Scientist: The target is a colicin E3/pyocin S6 family cytotoxin from Bacillota, possibly just one domain: MRIFNVQKQESVVWKSFDSVRGTDRKSAGFGRDKRYYEWDHTHNDIEVYDNKGRHLGSMNPETGEMYKSKVEGRKIDI

The starting nanobody, numbered sequentially along its chain, is: EVQLVESGGGVVQPGGSLRLSCVASRISYKIFAAAWYRQTPGNQRDWLATIVSDGKTAYADSVKGRFTVSRDNAKNTVYLQMNSLRPEDTALYYCRDITGLYWGQGTLVTVSS

The two are predicted to dock like this:
Amino acid sequence: MRIFNVQKQESVVWKSFDSVRGTDRKSAGFGRDKRYYEWDHTHNDIEVYDNKGRHLGSMNPETGEMYKSKVEGRKIDI
Amino acid sequence: EVQLVESGGGVVQPGGSLRLSCVASRISYKIFAAAWYRQTPGNQRDWLATIVSDGKTAYADSVKGRFTVSRDNAKNTVYLQMNSLRPEDTALYYCRDITGLYWGQGTLVTVSS
């Protein structure tokens, strides 16, 4: 179920992040401040993860606002 | 983890202008992308504007045409130019890097005659 109508290719926020080669994932920042971002096609938003891949919440792709809290225990492989 | 620090608030008459500034709490931190918000007592923070690393911007409908977000990368500073201010713009104003997790103390803008 979509929450936002902006398409991935139209999101200036999404387009501002750095591509992670060989994946659909993006990143920004360095070291302990590094974050990872994945587009969520179900909600049409951006999932945000910390430098160790732990979920931090979801981001509005139009504004960059964190609008949804983390899902406890959700991780990605870095 | 770094927070951004807001300044430039004050008291201004309706129709007036103010420019707010937003800098990093650590001088070595390069601002990636910043967003401005405001909050009145008893309400949630309202998003106002975002500026991303390449200079592209987005605005809430309530401030389009009156507010302009900009950045000076050489000074590592983000600005919010507020024109045609109204009493309803009275609020505590915040900036935050969209990659950050923490809020600063904000800067108070009071618009009154």

Where does it sit?

Colleague: Every structure and outcome here is computed, without experimental confirmation. The nanobody covers a target helix and nearby loops. Its CDR2 residues K56 and V52 rest on helix residues V12 and S16, while F32 in CDR1 and I98 in CDR3 meet target F17. Its W47 and T50 contact target T63, framework Y37 lies against target E65, and R26 pairs with target D33.

Scientist: How does the first step, A34→I in CDR1, rank against the start?

Colleague: Below it in predicted binding. A34 has no steady target contact, and the variant yields no reliable pose, so the contacts offer no explanation.

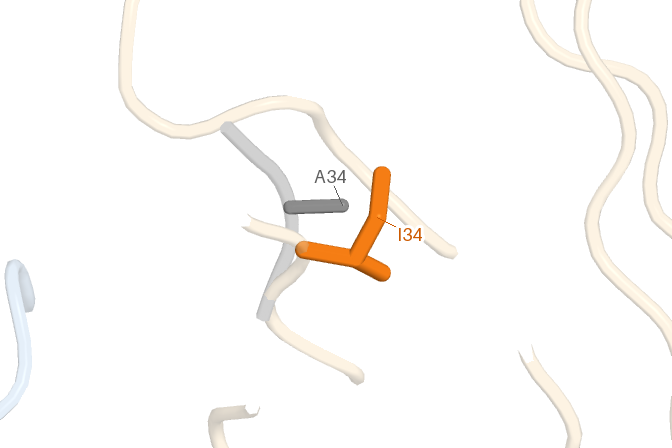
A34→I, with no target residue close enough to draw; close-ups show old side chains in gray, new ones in orange and target residues in blue. Dashes in these pictures mark polar contacts in a single prediction; a bond that most other predictions lack is treated as absent in the text.

Scientist: What would you expect from S53→T in CDR2?

Colleague: Roughly unchanged binding, probably. Both small hydroxyl side chains only graze target S16. CDR3 gains packing on target A28 and M66 but loses it on F17. The start remains the incumbent, our best so far.

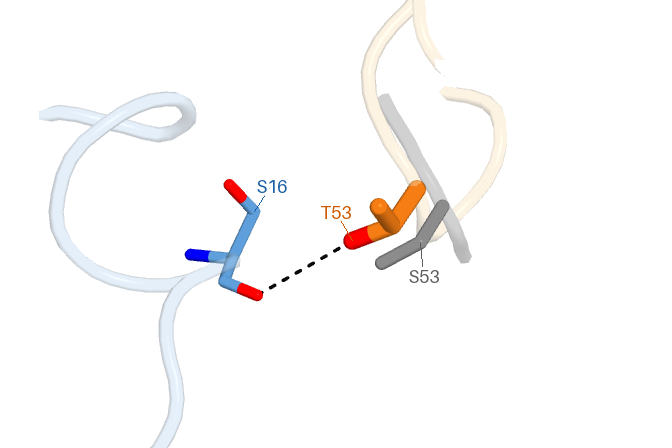
S53→T beside target S16.

Scientist: Tell me what K30→V/S53→K/K56→E/T99→R does to affinity.

Colleague: It is predicted to raise it, making this the incumbent. K53 forms a salt bridge with target D18, and in CDR3 the long R99 packs against target A28 and R35, which threonine only brushed. E56 sits more loosely on target V12 but brings a negative charge near K15. Position 30 stays out of contact. No single substitution can take the credit.

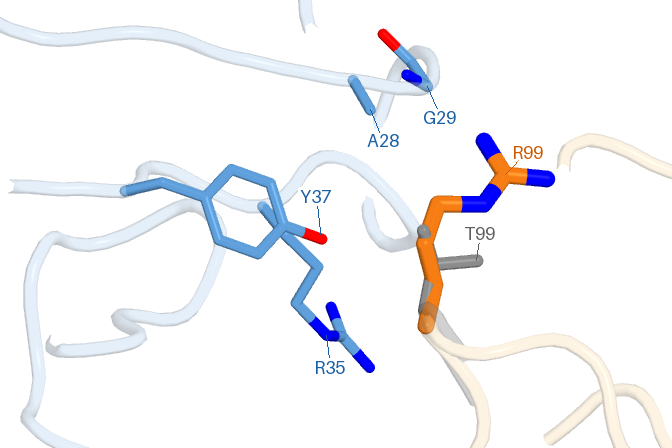
T99→R with target A28, G29, R35 and Y37.

Scientist: Where does A35→P/T50→W/V52→L/E56→R rank?

Colleague: Far below the incumbent in the predictions, with no dependable pose. T50 had hydrogen-bonded to the target's T63 backbone, and V52 had packed on target V12 and S16. Tryptophan may crowd that space, arginine may repel target K15, and proline may distort the end of CDR1.

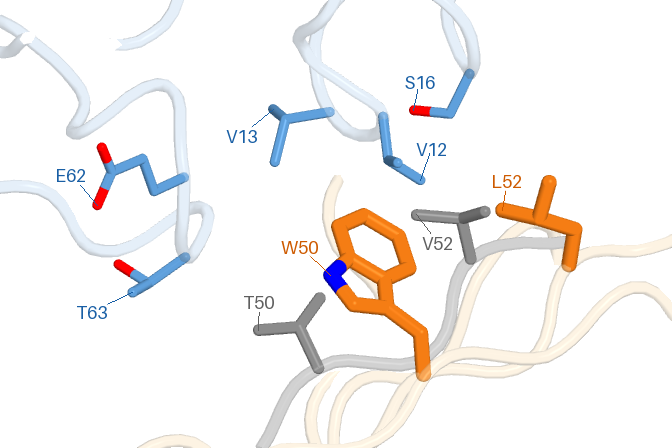
V52→L and T50→W with target V12, V13, S16, E62 and T63.

Scientist: What should I expect with F32→L/A58→G/I98→L?

Colleague: Weaker binding, likely. The F32 ring covered target S16, F17 and A28, whereas leucine just skims A28 and G29. L98 trades target F17 for V13, and glycine loses a faint contact with target E62. New polar contacts elsewhere apparently fail to compensate.

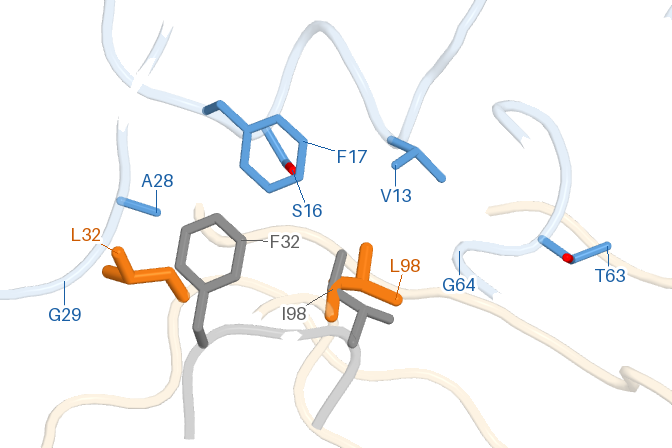
I98→L and F32→L with target V13, S16, F17, A28 and G64 among their neighbors.

Scientist: What does R26→W/T50→S/L101→W do to affinity?

Colleague: Lowers it, by prediction. In CDR3, W101 packs broadly on target R35, V48, L56 and M66, but the pose shifts. Position 26 loses its salt bridge to target D33, position 50 its hydrogen bond to target T63, and K53 its pairing with target D18. The added packing comes with losses elsewhere.

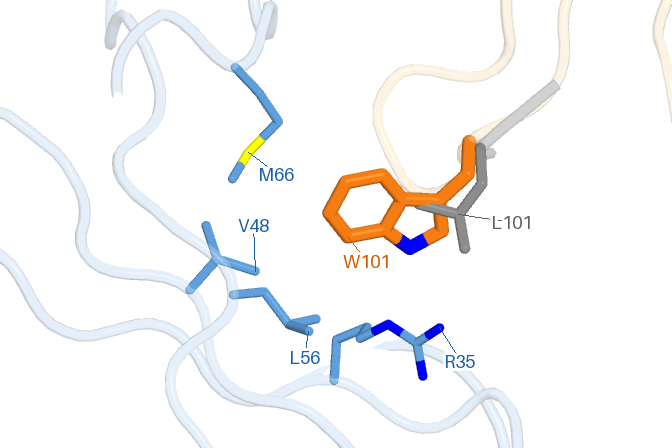
L101→W with target R35, V48, L56 and M66, the old binder laid onto the new pose.

Scientist: How should R96→G in CDR3 be ranked?

Colleague: Below the incumbent in modelled binding, with no trustworthy pose. R96 only lightly touches target G64, E65 and M66, so its value may lie partly in supporting CDR3, which glycine could loosen.

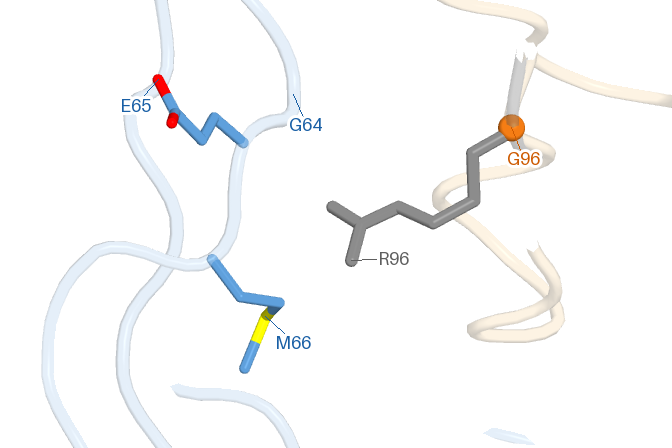
R96→G with target G64, E65 and M66, the variant laid onto the earlier pose.

Scientist: And what would you expect from V52→I?

Colleague: Stronger binding, probably, and it becomes the incumbent. With one more carbon, this branched side chain reaches target K15 as well as V12 and S16, plausibly fitting the helix better. The pose shifts: T50 now packs on target V12, W47 adds target E62, and the nanobody's Y37 replaces T50 in bonding to the target's T63 backbone. F32 leaves target F17 and A28.

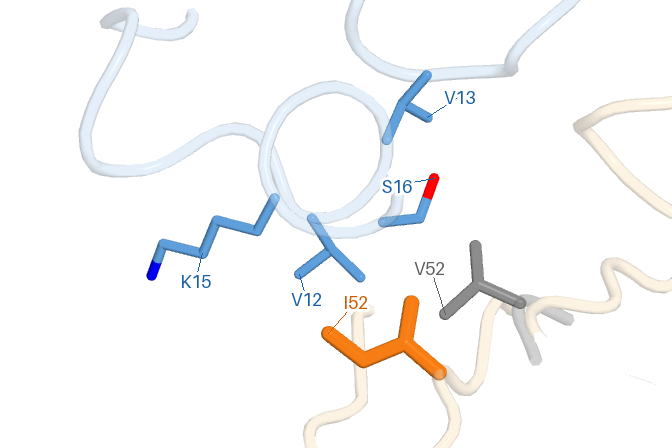
V52→I with target V12, V13, K15 and S16.

Scientist: Tell me how I31→L/A34→I affects affinity.

Colleague: It raises the predicted affinity, and both are kept. Neither CDR1 position holds a target contact before or after, so the cause is unclear. A34→I fared worse alone on the starting design, so its effect may depend on the surrounding sequence, or L31 may outweigh it.

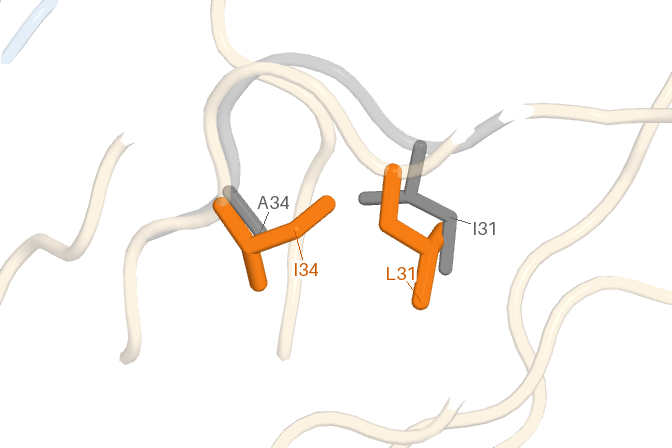
I31→L and A34→I, with no target residue near enough to draw.

Scientist: Where would L101→D rank?

Colleague: Above the incumbent, as computed, so it carries forward. Leucine merely brushed target R35, and aspartate makes no steady contact. A negative charge may suit the neighborhood of that arginine, but no salt bridge appears.

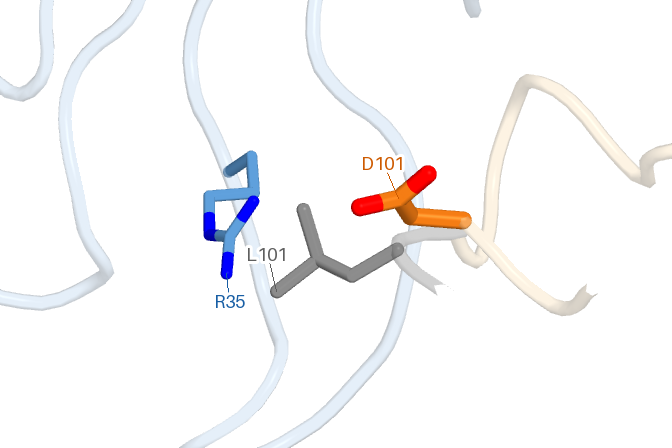
L101→D with target R35.

Scientist: What do you expect of S28→G/F32→S/G100→T?

Colleague: Probably stronger binding, giving a new incumbent. F32 by now only grazes target S16, so removing its ring sacrifices little. None of the three new residues steadily touches the target, leaving the gain unexplained by contacts.

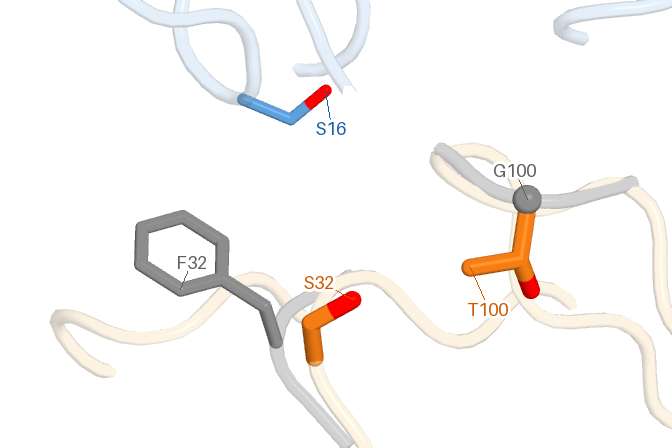
F32→S and G100→T with target S16.

Scientist: What happens to affinity with A33→S/A58→S/R96→K?

Colleague: It drops sharply in the prediction. The serines keep the alanines' contacts, 33 faintly with target S16 and 58 with target V12. R96 has come to hydrogen-bond to the target's G64 backbone, and lysine loses that, perhaps lacking arginine's reach and multiple donors. I52 and E56 also stop packing on target K15.

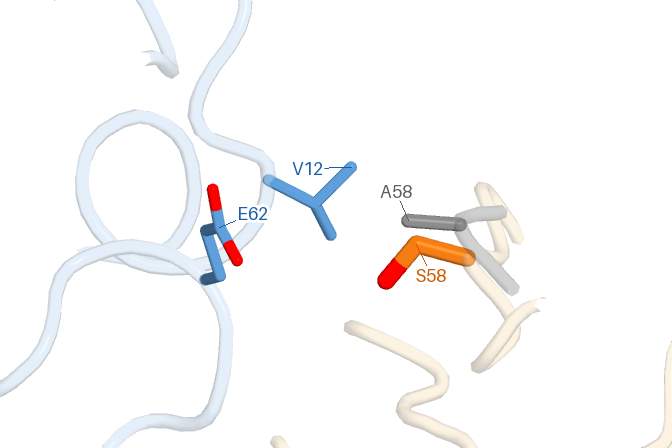
A58→S with target V12 and E62.

Scientist: How does A58→V/R96→Y/R99→S rank?

Colleague: Far below the incumbent, by prediction. R99 had been packing on target F17 and A28, bonding to the S16 backbone and pairing with D18. Serine keeps none of this, making a backbone hydrogen bond to target Y37 as the pose shifts. Y96 loses the bond to target G64, and V58 sits loosely on target V12. A new salt bridge from D101 to target R35 does not rescue it.

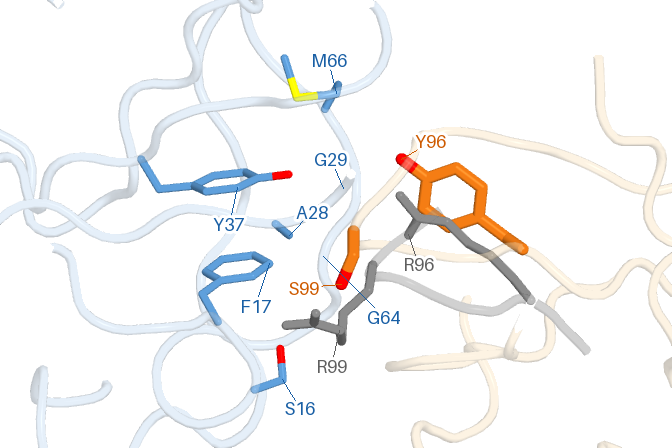
R99→S and R96→Y with target S16, F17, A28, Y37, G64 and M66 among their neighbors.

Scientist: What would you expect from D54→S in CDR2?

Colleague: Weaker binding, likely. Neither side chain holds a target contact, yet E56 comes off target V12 and I98 off target F17. The aspartate may help shape its loop.

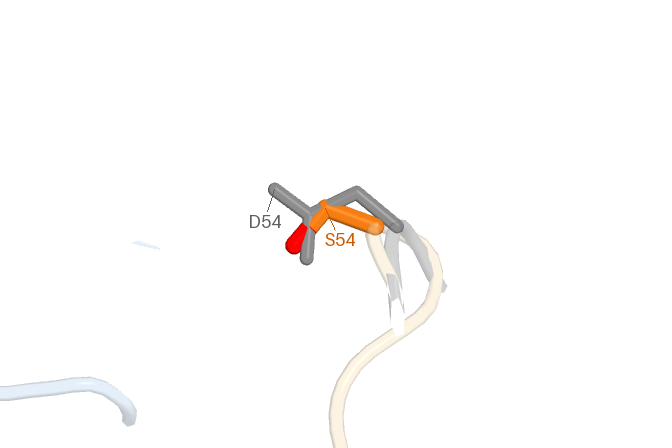
D54→S, with no target residue close enough to draw.

Scientist: Tell me what V30→T/K53→R/D54→S does to affinity.

Colleague: It is predicted to lower it. None of these positions steadily contacts the target, before or after; K53 has already lost its earlier salt bridge. E56 again leaves target V12, so D54→S is the natural suspect.

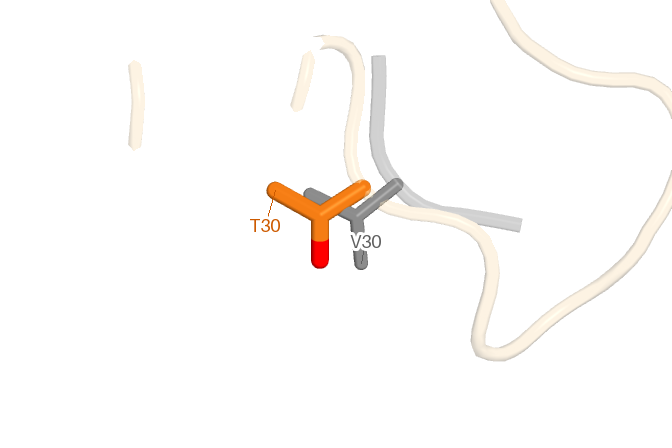
V30→T, with no target residue near enough to show.

Scientist: How should T50→A/I52→S/E56→K/R99→H be ranked?

Colleague: Far below the incumbent in computed binding, and no convincing pose emerges. The smaller residues at 50 and 52 presumably cover less of target V12. E56 had a salt bridge with target K15, which lysine would repel, and histidine is shorter than R99 and mostly uncharged, a poorer partner for target D18.

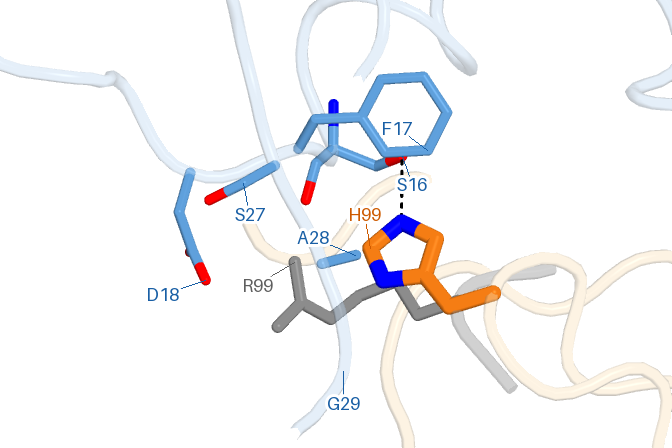
R99→H with target S16, F17, D18, S27, A28 and G29.

Scientist: What would you expect with I52→D/R99→E?

Colleague: Much weaker binding, likely, again without a reliable pose. Aspartate would put a charge where isoleucine packs on target V12, and glutamate would face target D18 with like charge. Either could be responsible.

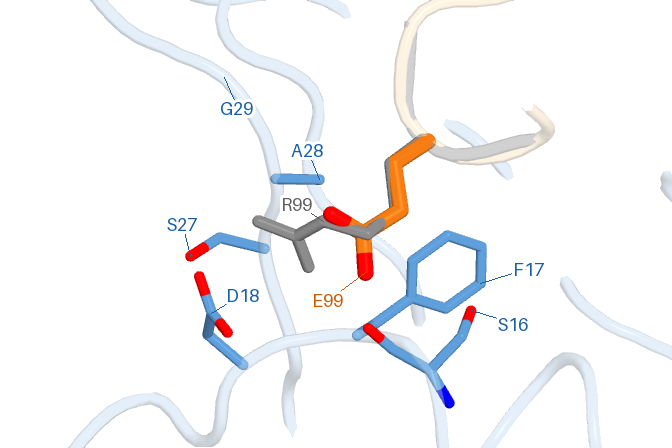
R99→E with target S16, F17, D18, S27, A28 and G29, the variant laid onto the earlier pose.

Scientist: What does V30→I/K53→R/A58→S do to affinity?

Colleague: Leaves it about unchanged in the prediction, so the incumbent stays. Positions 30 and 53 remain out of contact, and S58 packs on target V12 as alanine did. That suggests K53→R and A58→S were not the main problems in their earlier combinations.

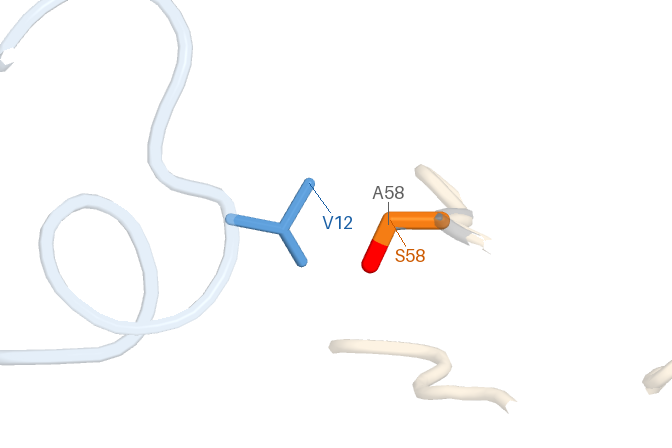
A58→S with target V12.

Scientist: Which design is best overall?

Colleague: The one carrying S28→G/K30→V/I31→L/F32→S/A34→I/V52→I/S53→K/K56→E/T99→R/G100→T/L101→D. It is predicted to bind far better than the start, with a confidently modelled interface. Its sequence is: EVQLVESGGGVVQPGGSLRLSCVASRIGYVLSAIAWYRQTPGNQRDWLATIIKDGETAYADSVKGRFTVSRDNAKNTVYLQMNSLRPEDTALYYCRDIRTDYWGQGTLVTVSS

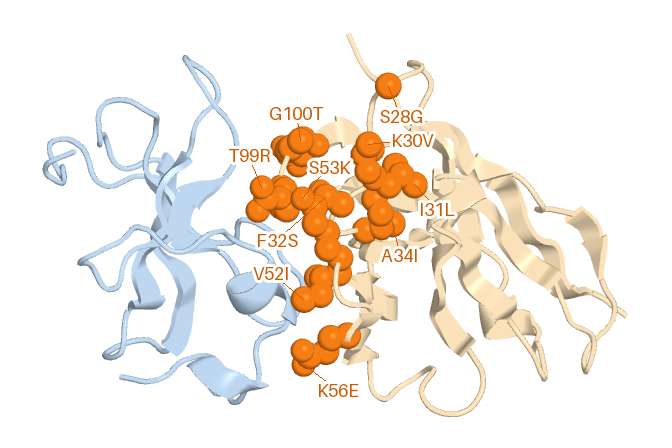
The final complex, target pale blue and binder pale orange, with side chains that differ from the start as orange spheres.

Scientist: So what does this target want from a binder?

Colleague: The predictions favor compact side chains around target V12: T50, a small residue at 58, and branched, hydrophobic I52, which also covers target K15 and S16. They favor an acid at 56 facing target K15, and arginine at 99, long enough to lie across target F17 and A28 and pair with D18. I98 adds hydrophobic packing on target V13 and F17. The target's loop from E62 to E65 is held by the nanobody's aromatic Y37 and W47 and by R96, with hydrogen bonds to the T63 and G64 backbone.

They also favor keeping D54 and D101, though neither makes steady contact. They disfavor replacing R96, and combinations that shorten R99, reverse the charge at 56 or 99, make 52 polar or put bulk at 50, although those combinations leave each substitution's share uncertain.